Nanobody variants against a PRC-barrel domain protein

The target was a PRC-barrel domain containing protein from unclassified Jatrophihabitans.

Target sequence: MDAADLTCELIGRDVLDAAGQRLGRVDSLYRDFDTPDLAFAAVAMIRRGWRRLVFVPLAGATLGEASVMLRCGALLARRAPQVRPGCGLPVEREADLYRHYDIAYRPRERGAARLLTVGQGKHRR

Starting nanobody, numbered sequentially along the chain: QVQLVESGGGLVQAGGSLRLSCAASGSTFRILQMGWYRQAPGKQRELVAAILIGVPPNYADSVKGRFTLSRDNAKNTVYLQMNSLKPEDTAVYYCNVESRRTYWGQGTQVTVSS

All structures and binding effects here were computed, not measured.

1. Of the two, the starting design and the L52P/Y59P variant, the better predicted binder was the starting design, by far. In CDR2, L52 had rested against target L63, and the backbone of Y59 had hydrogen bonded to target R71. The variant could not be placed reliably. Proline restricts the backbone and removes its NH, so either replacement may have distorted this region.

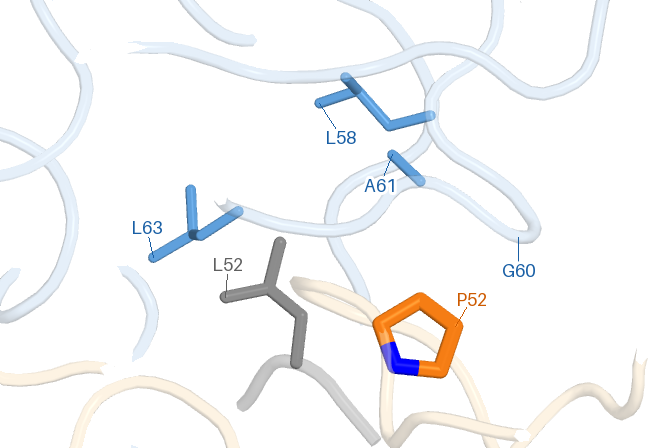
L52P overlaid on the earlier pose near target L58, G60, A61 and L63, with the old side chain gray, the new one orange and target residues blue. These views use one predicted model apiece and draw its polar contacts as dashes; the text follows the consensus of the predictions, so the two can differ.

2. L32F/L52V on the target: probable severe impairment. L32 in CDR1 had contacted target E9 and shared target L63 with L52. No dependable pose emerged. Phenylalanine may have been too bulky, or valine too short, to keep that packing.

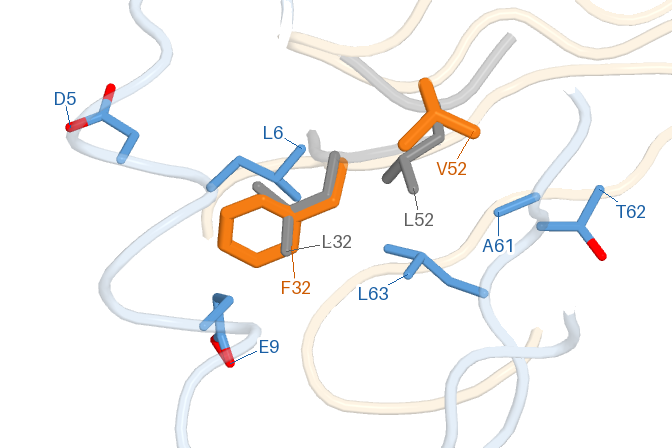
L32F/L52V beside target D5, L6, E9, A61, T62 and L63.

3. The G54R/P56N variant was predicted to bind more avidly than the starting design, and it became the working design. In CDR2, R54 kept glycine's backbone hydrogen bond with target L38, while also packing against that residue and hydrogen bonding to the backbone of target P36. N56, like the proline, only grazed target D37 and G60. Elsewhere, R30 gained a salt bridge to target E9, L32 reached target L6, L52 reached target A61, and I53 lost target M1. The arginine's contacts plausibly outweighed its proximity to the like-charged target R31, although P56N may also have helped.

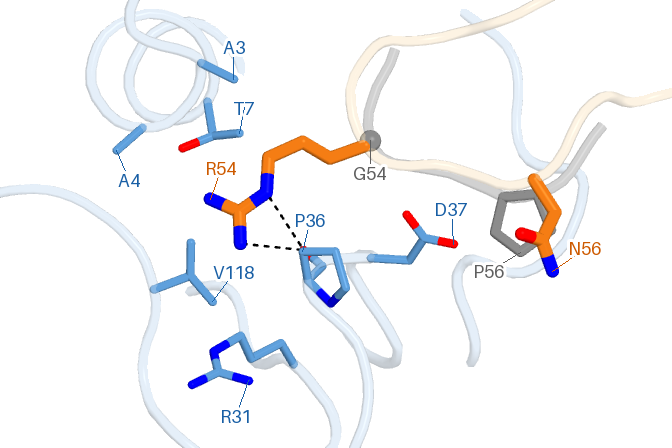
G54R/P56N with target A3, A4, T7, R31, P36, D37 and V118.

4. Given Q33Y/T102G, the variant was expected to fall far short of the working design in binding. Q33 in CDR1 had lain against target T62 and L63 and hydrogen bonded to the latter's backbone, whereas T102 in CDR3 had hardly met target E65. With no reliable pose, the cause was uncertain, but a rigid ring seemed a poor substitute for glutamine's flexible amide.

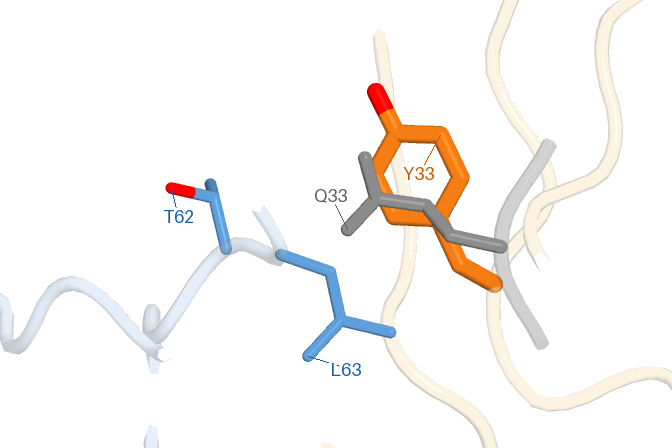
Q33Y next to target T62 and L63.

5. With I53V/R54T in place, the binder appeared to underperform the working design badly, and no convincing complex was predicted. I53 in CDR2 had contacted L6 on the target helix. Both replacements shortened side chains, and threonine probably could not reproduce arginine's reach to the backbone of target P36.

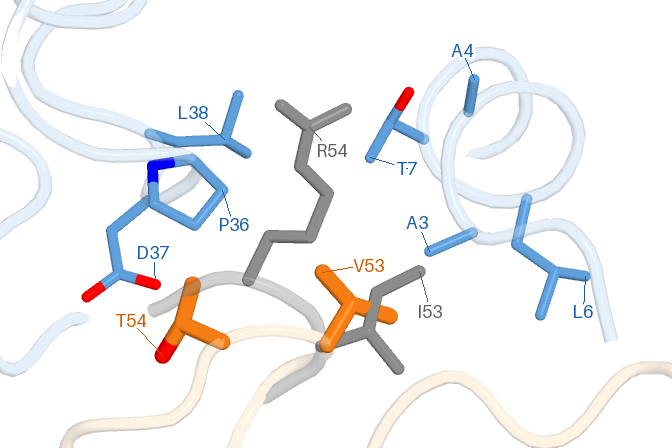
I53V/R54T overlaid on the earlier pose, with target A3, A4, L6, T7, P36, D37 and L38.

6. Given L52Q/R54I, the model expected greatly diminished binding and found no trustworthy pose. L52 had covered target A61, T62 and L63, a largely nonpolar patch where an amide might lack partners. Isoleucine at 54 offered no side-chain hydrogen bond to target P36. Either change could have been responsible.

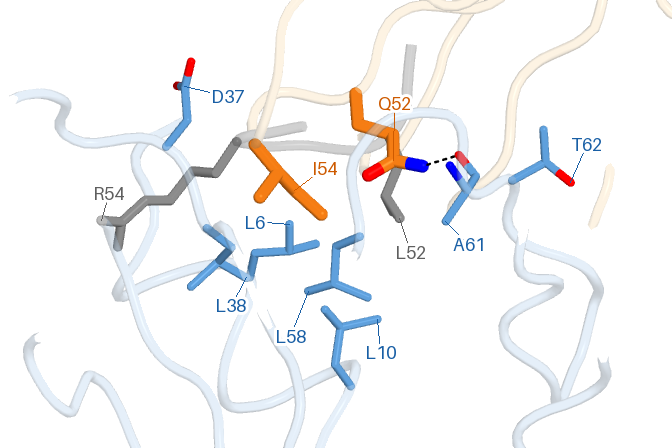
L52Q/R54I among target L6, L10, D37, L38, L58, A61 and T62.

7. Between the working design and the T28S/R30F variant, the better predicted binder was the variant, which was carried forward. Both positions lay in CDR1, and neither threonine nor serine at 28 made steady contact. R30's salt bridge to target E9 gave way to F30 packing against target L6 and E9. Covering this helix face with a ring may have been worth more than an ion pair competing with water, though the two replacements were not separated.

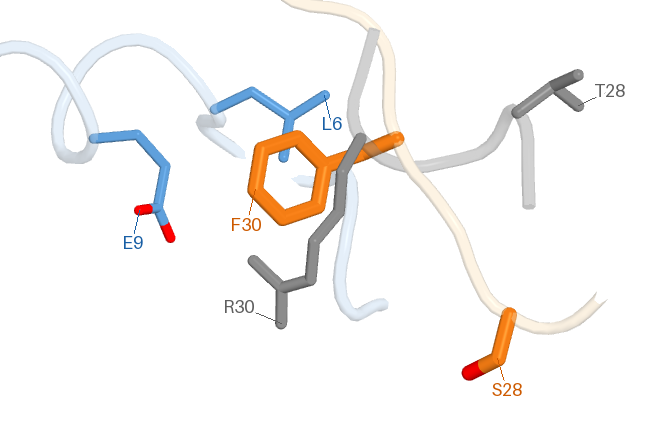
T28S/R30F with target L6 and E9.

8. L32W/A50N on the target: probably a major impairment. L32 had fitted against target L6, E9 and L63, while A50 in CDR2 had only brushed target T62. The variant had no reliable placement. As with phenylalanine earlier, a large ring at 32 may have crowded the site, but the larger, polar N50 could also have interfered.

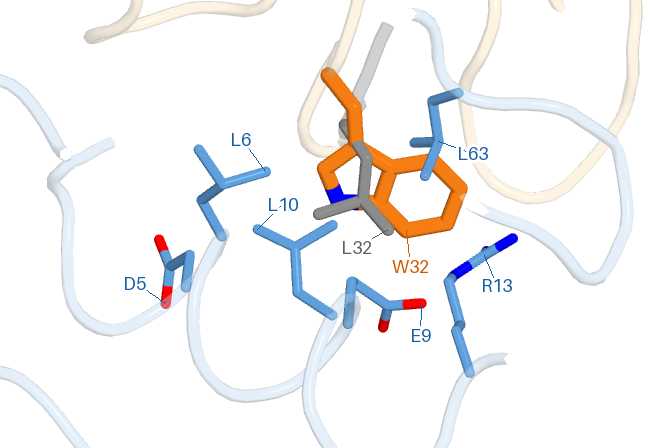
L32W near target D5, L6, E9, L10, R13 and L63.

9. The V55L/S99E variant was likely to bind much less avidly than the working design. V55 in CDR2 had nestled against target L38, G60 and A61, and leucine kept only L38. In CDR3, E99 stayed as marginal to target R13 as serine had been. E98 picked up target G64, but F30 lost target E9, L32 lost target L6 and L52 lost target A61. The longer leucine may have nudged the binder out of its seat, although the added charge could not be excluded.

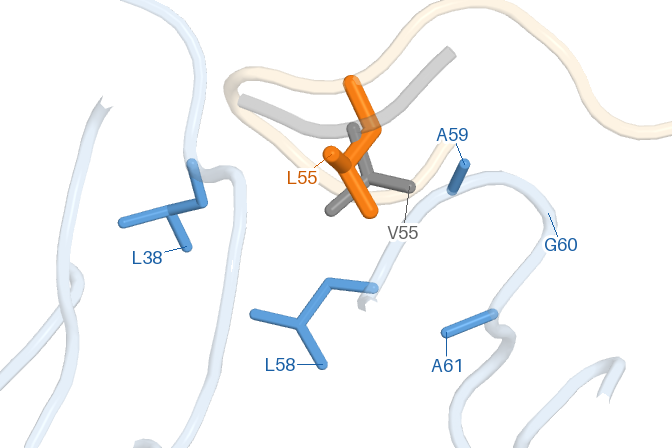
V55L against target L38, L58, A59, G60 and A61.

10. Given A50G/L52I, the variant was expected to bind far more weakly than the working design, and its pose was unresolved. A50 had made little contact with target T62, but glycine could have loosened CDR2. Isoleucine kept leucine's size and hydrophobicity while branching nearer the backbone, which may have spoiled the fit against target A61, T62 and L63.

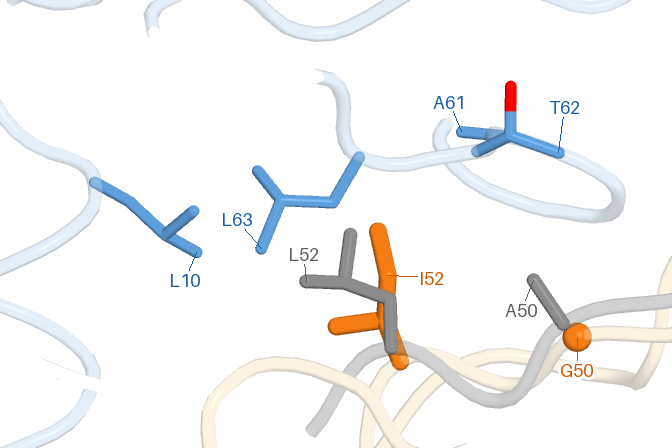
A50G/L52I with target L10, A61, T62 and L63.

11. With Q33S/R54V in place, the binder was predicted to trail the working design by a wide margin, with no credible pose. Serine was probably too short for Q33's hydrogen bond to the backbone of target L63. Valine could not replace R54's bond to target P36, and likely had less reach toward target T7 and L38.

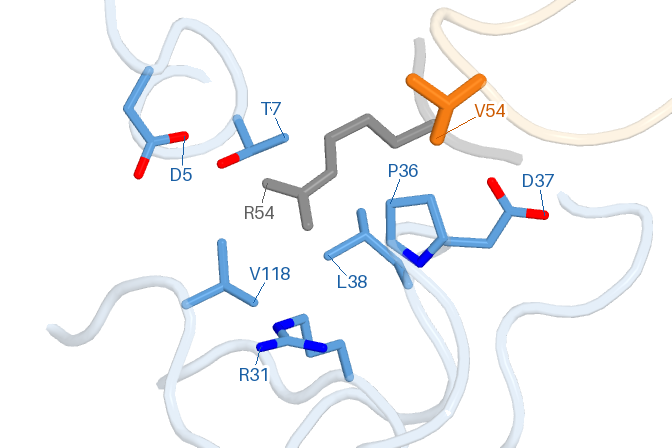
R54V overlaid on the earlier pose, with target D5, T7, R31, P36, D37, L38 and V118.

12. Given L32D/T102G, the model expected sharply reduced binding and could not settle on a complex. T102 had been peripheral, so suspicion fell on L32D. It put a negative charge where leucine had met the hydrophobic target L6 and L63 and the acidic target E9, inviting both a desolvation cost and repulsion.

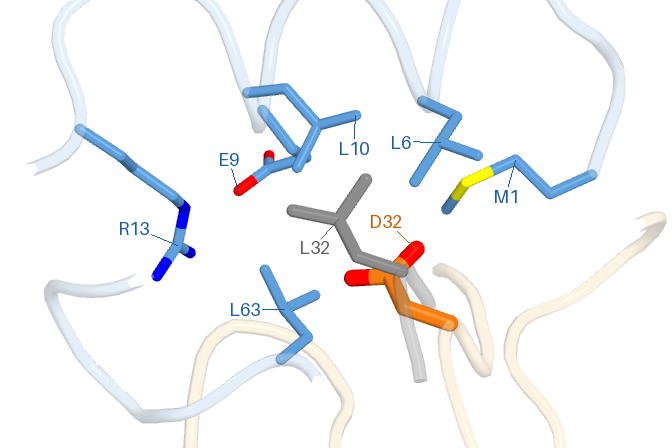
L32D amid target M1, L6, E9, L10, R13 and L63.

13. Of the working design and the I53V/N58S variant, the stronger predicted binder was the variant, which became the new working design. V53 kept target L6 and added target A3. In CDR2, S58 gave up asparagine's packing against target T62 and R71, yet still contacted target G60 and hydrogen bonded to its backbone and to target R71. N56 also gained target A59. The smaller side chains perhaps allowed a closer fit. Since valine was acceptable here, R54T looked the likelier problem in variant 5.

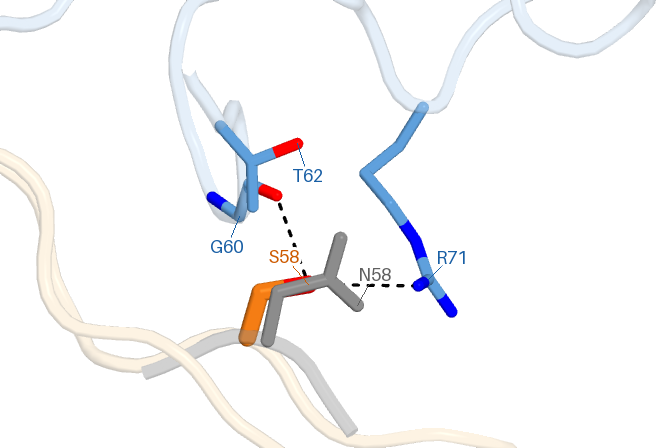
N58S with target G60, T62 and R71.

14. L52P/T102V on the target: a probable large loss, with no dependable pose. T102 had made no lasting contact, while L52 had still covered target A61, T62 and L63. As in variant 1, proline may have both removed that packing and bent CDR2.

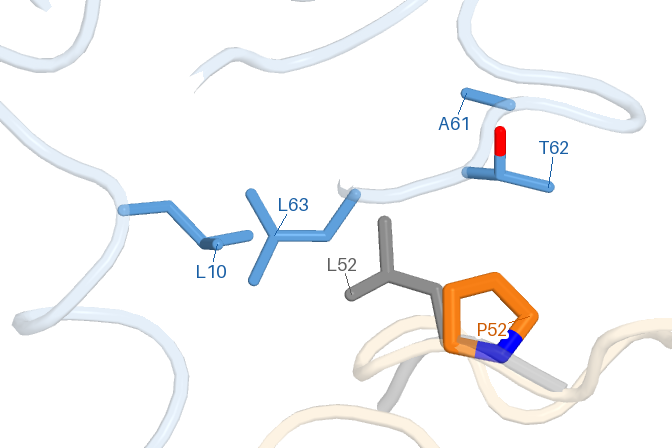
L52P overlaid on the earlier pose, with target L10, A61, T62 and L63.

15. The F30L/N56R variant was predicted to bind less avidly than the working design. L30 touched target M1 instead of the L6 and E9 that phenylalanine had covered. N56 had by then been contacting target A59 and hydrogen bonding to the backbone of target G60, whereas R56 merely skimmed target D37 and G60. R54 also lost target A3. Both replacements gave up contacts, so both may have contributed.

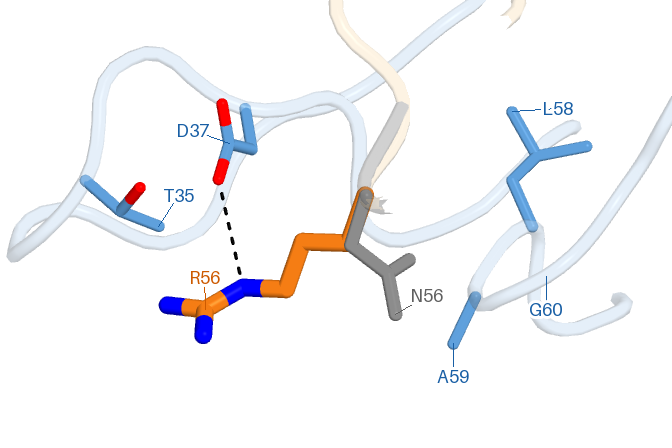
N56R near target T35, D37, L58, A59 and G60.

16. Given R54G/S99Y, the variant was expected to fall far below the working design in binding, and it could not be positioned with confidence. Glycine removed a side chain that had contacted target A3, T7, L38 and V118 and hydrogen bonded to target P36. However, the starting design had managed with G54, so that loss might not explain everything. A bulky tyrosine at 99, where serine had scarcely reached target R13, may also have hurt.

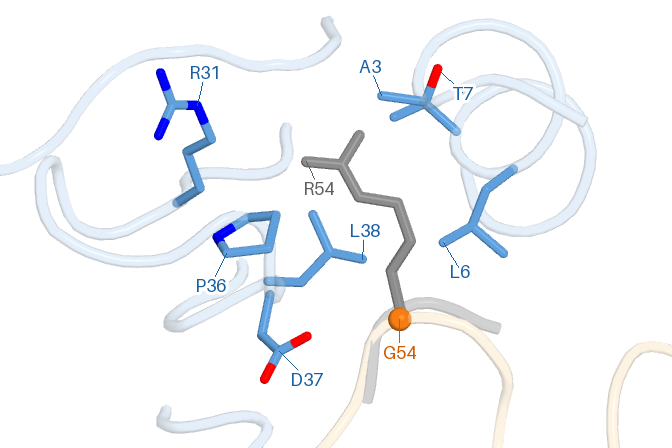
R54G with target A3, L6, T7, R31, P36, D37 and L38.

The best design was variant 13, carrying T28S/R30F/I53V/G54R/P56N/N58S, and it was predicted to bind far better than the start.

Final sequence: QVQLVESGGGLVQAGGSLRLSCAASGSSFFILQMGWYRQAPGKQRELVAAILVRVNPSYADSVKGRFTLSRDNAKNTVYLQMNSLKPEDTAVYYCNVESRRTYWGQGTQVTVSS

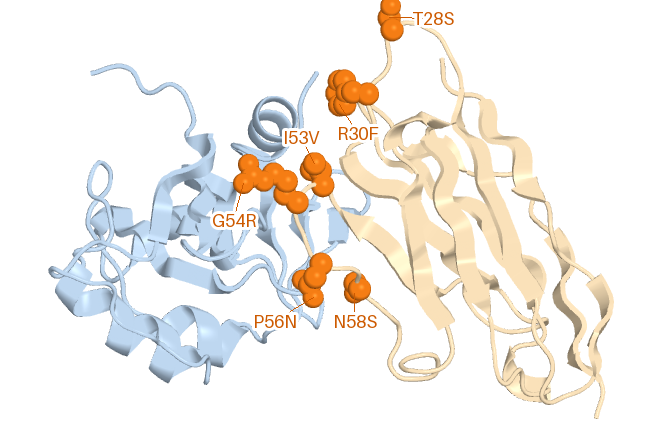
The final complex, with the target pale blue, the binder pale orange and side chains that differ from the start as orange spheres.

The predictions favored an interface carried by CDR1 and CDR2, although paired replacements left individual contributions uncertain. They favored an aromatic F30 over target L6 and E9, leucines at 32 and 52 around target L63, and compact valines at 53 and 55. For polar contacts, they favored side chains able to reach exposed target backbone: Q33 to L63, the long R54 to P36, and the smaller N56 and S58 to G60. Target R71 was held by S58, the Y59 backbone and a salt bridge from framework D61, while E98 in CDR3 contacted target L63.

The changes to avoid, judging from these predictions, were rings or negative charge at 32, proline, polar or beta-branched residues at 52, a swap of Q33, shorter side chains at 54, and extra length at 55 or 56.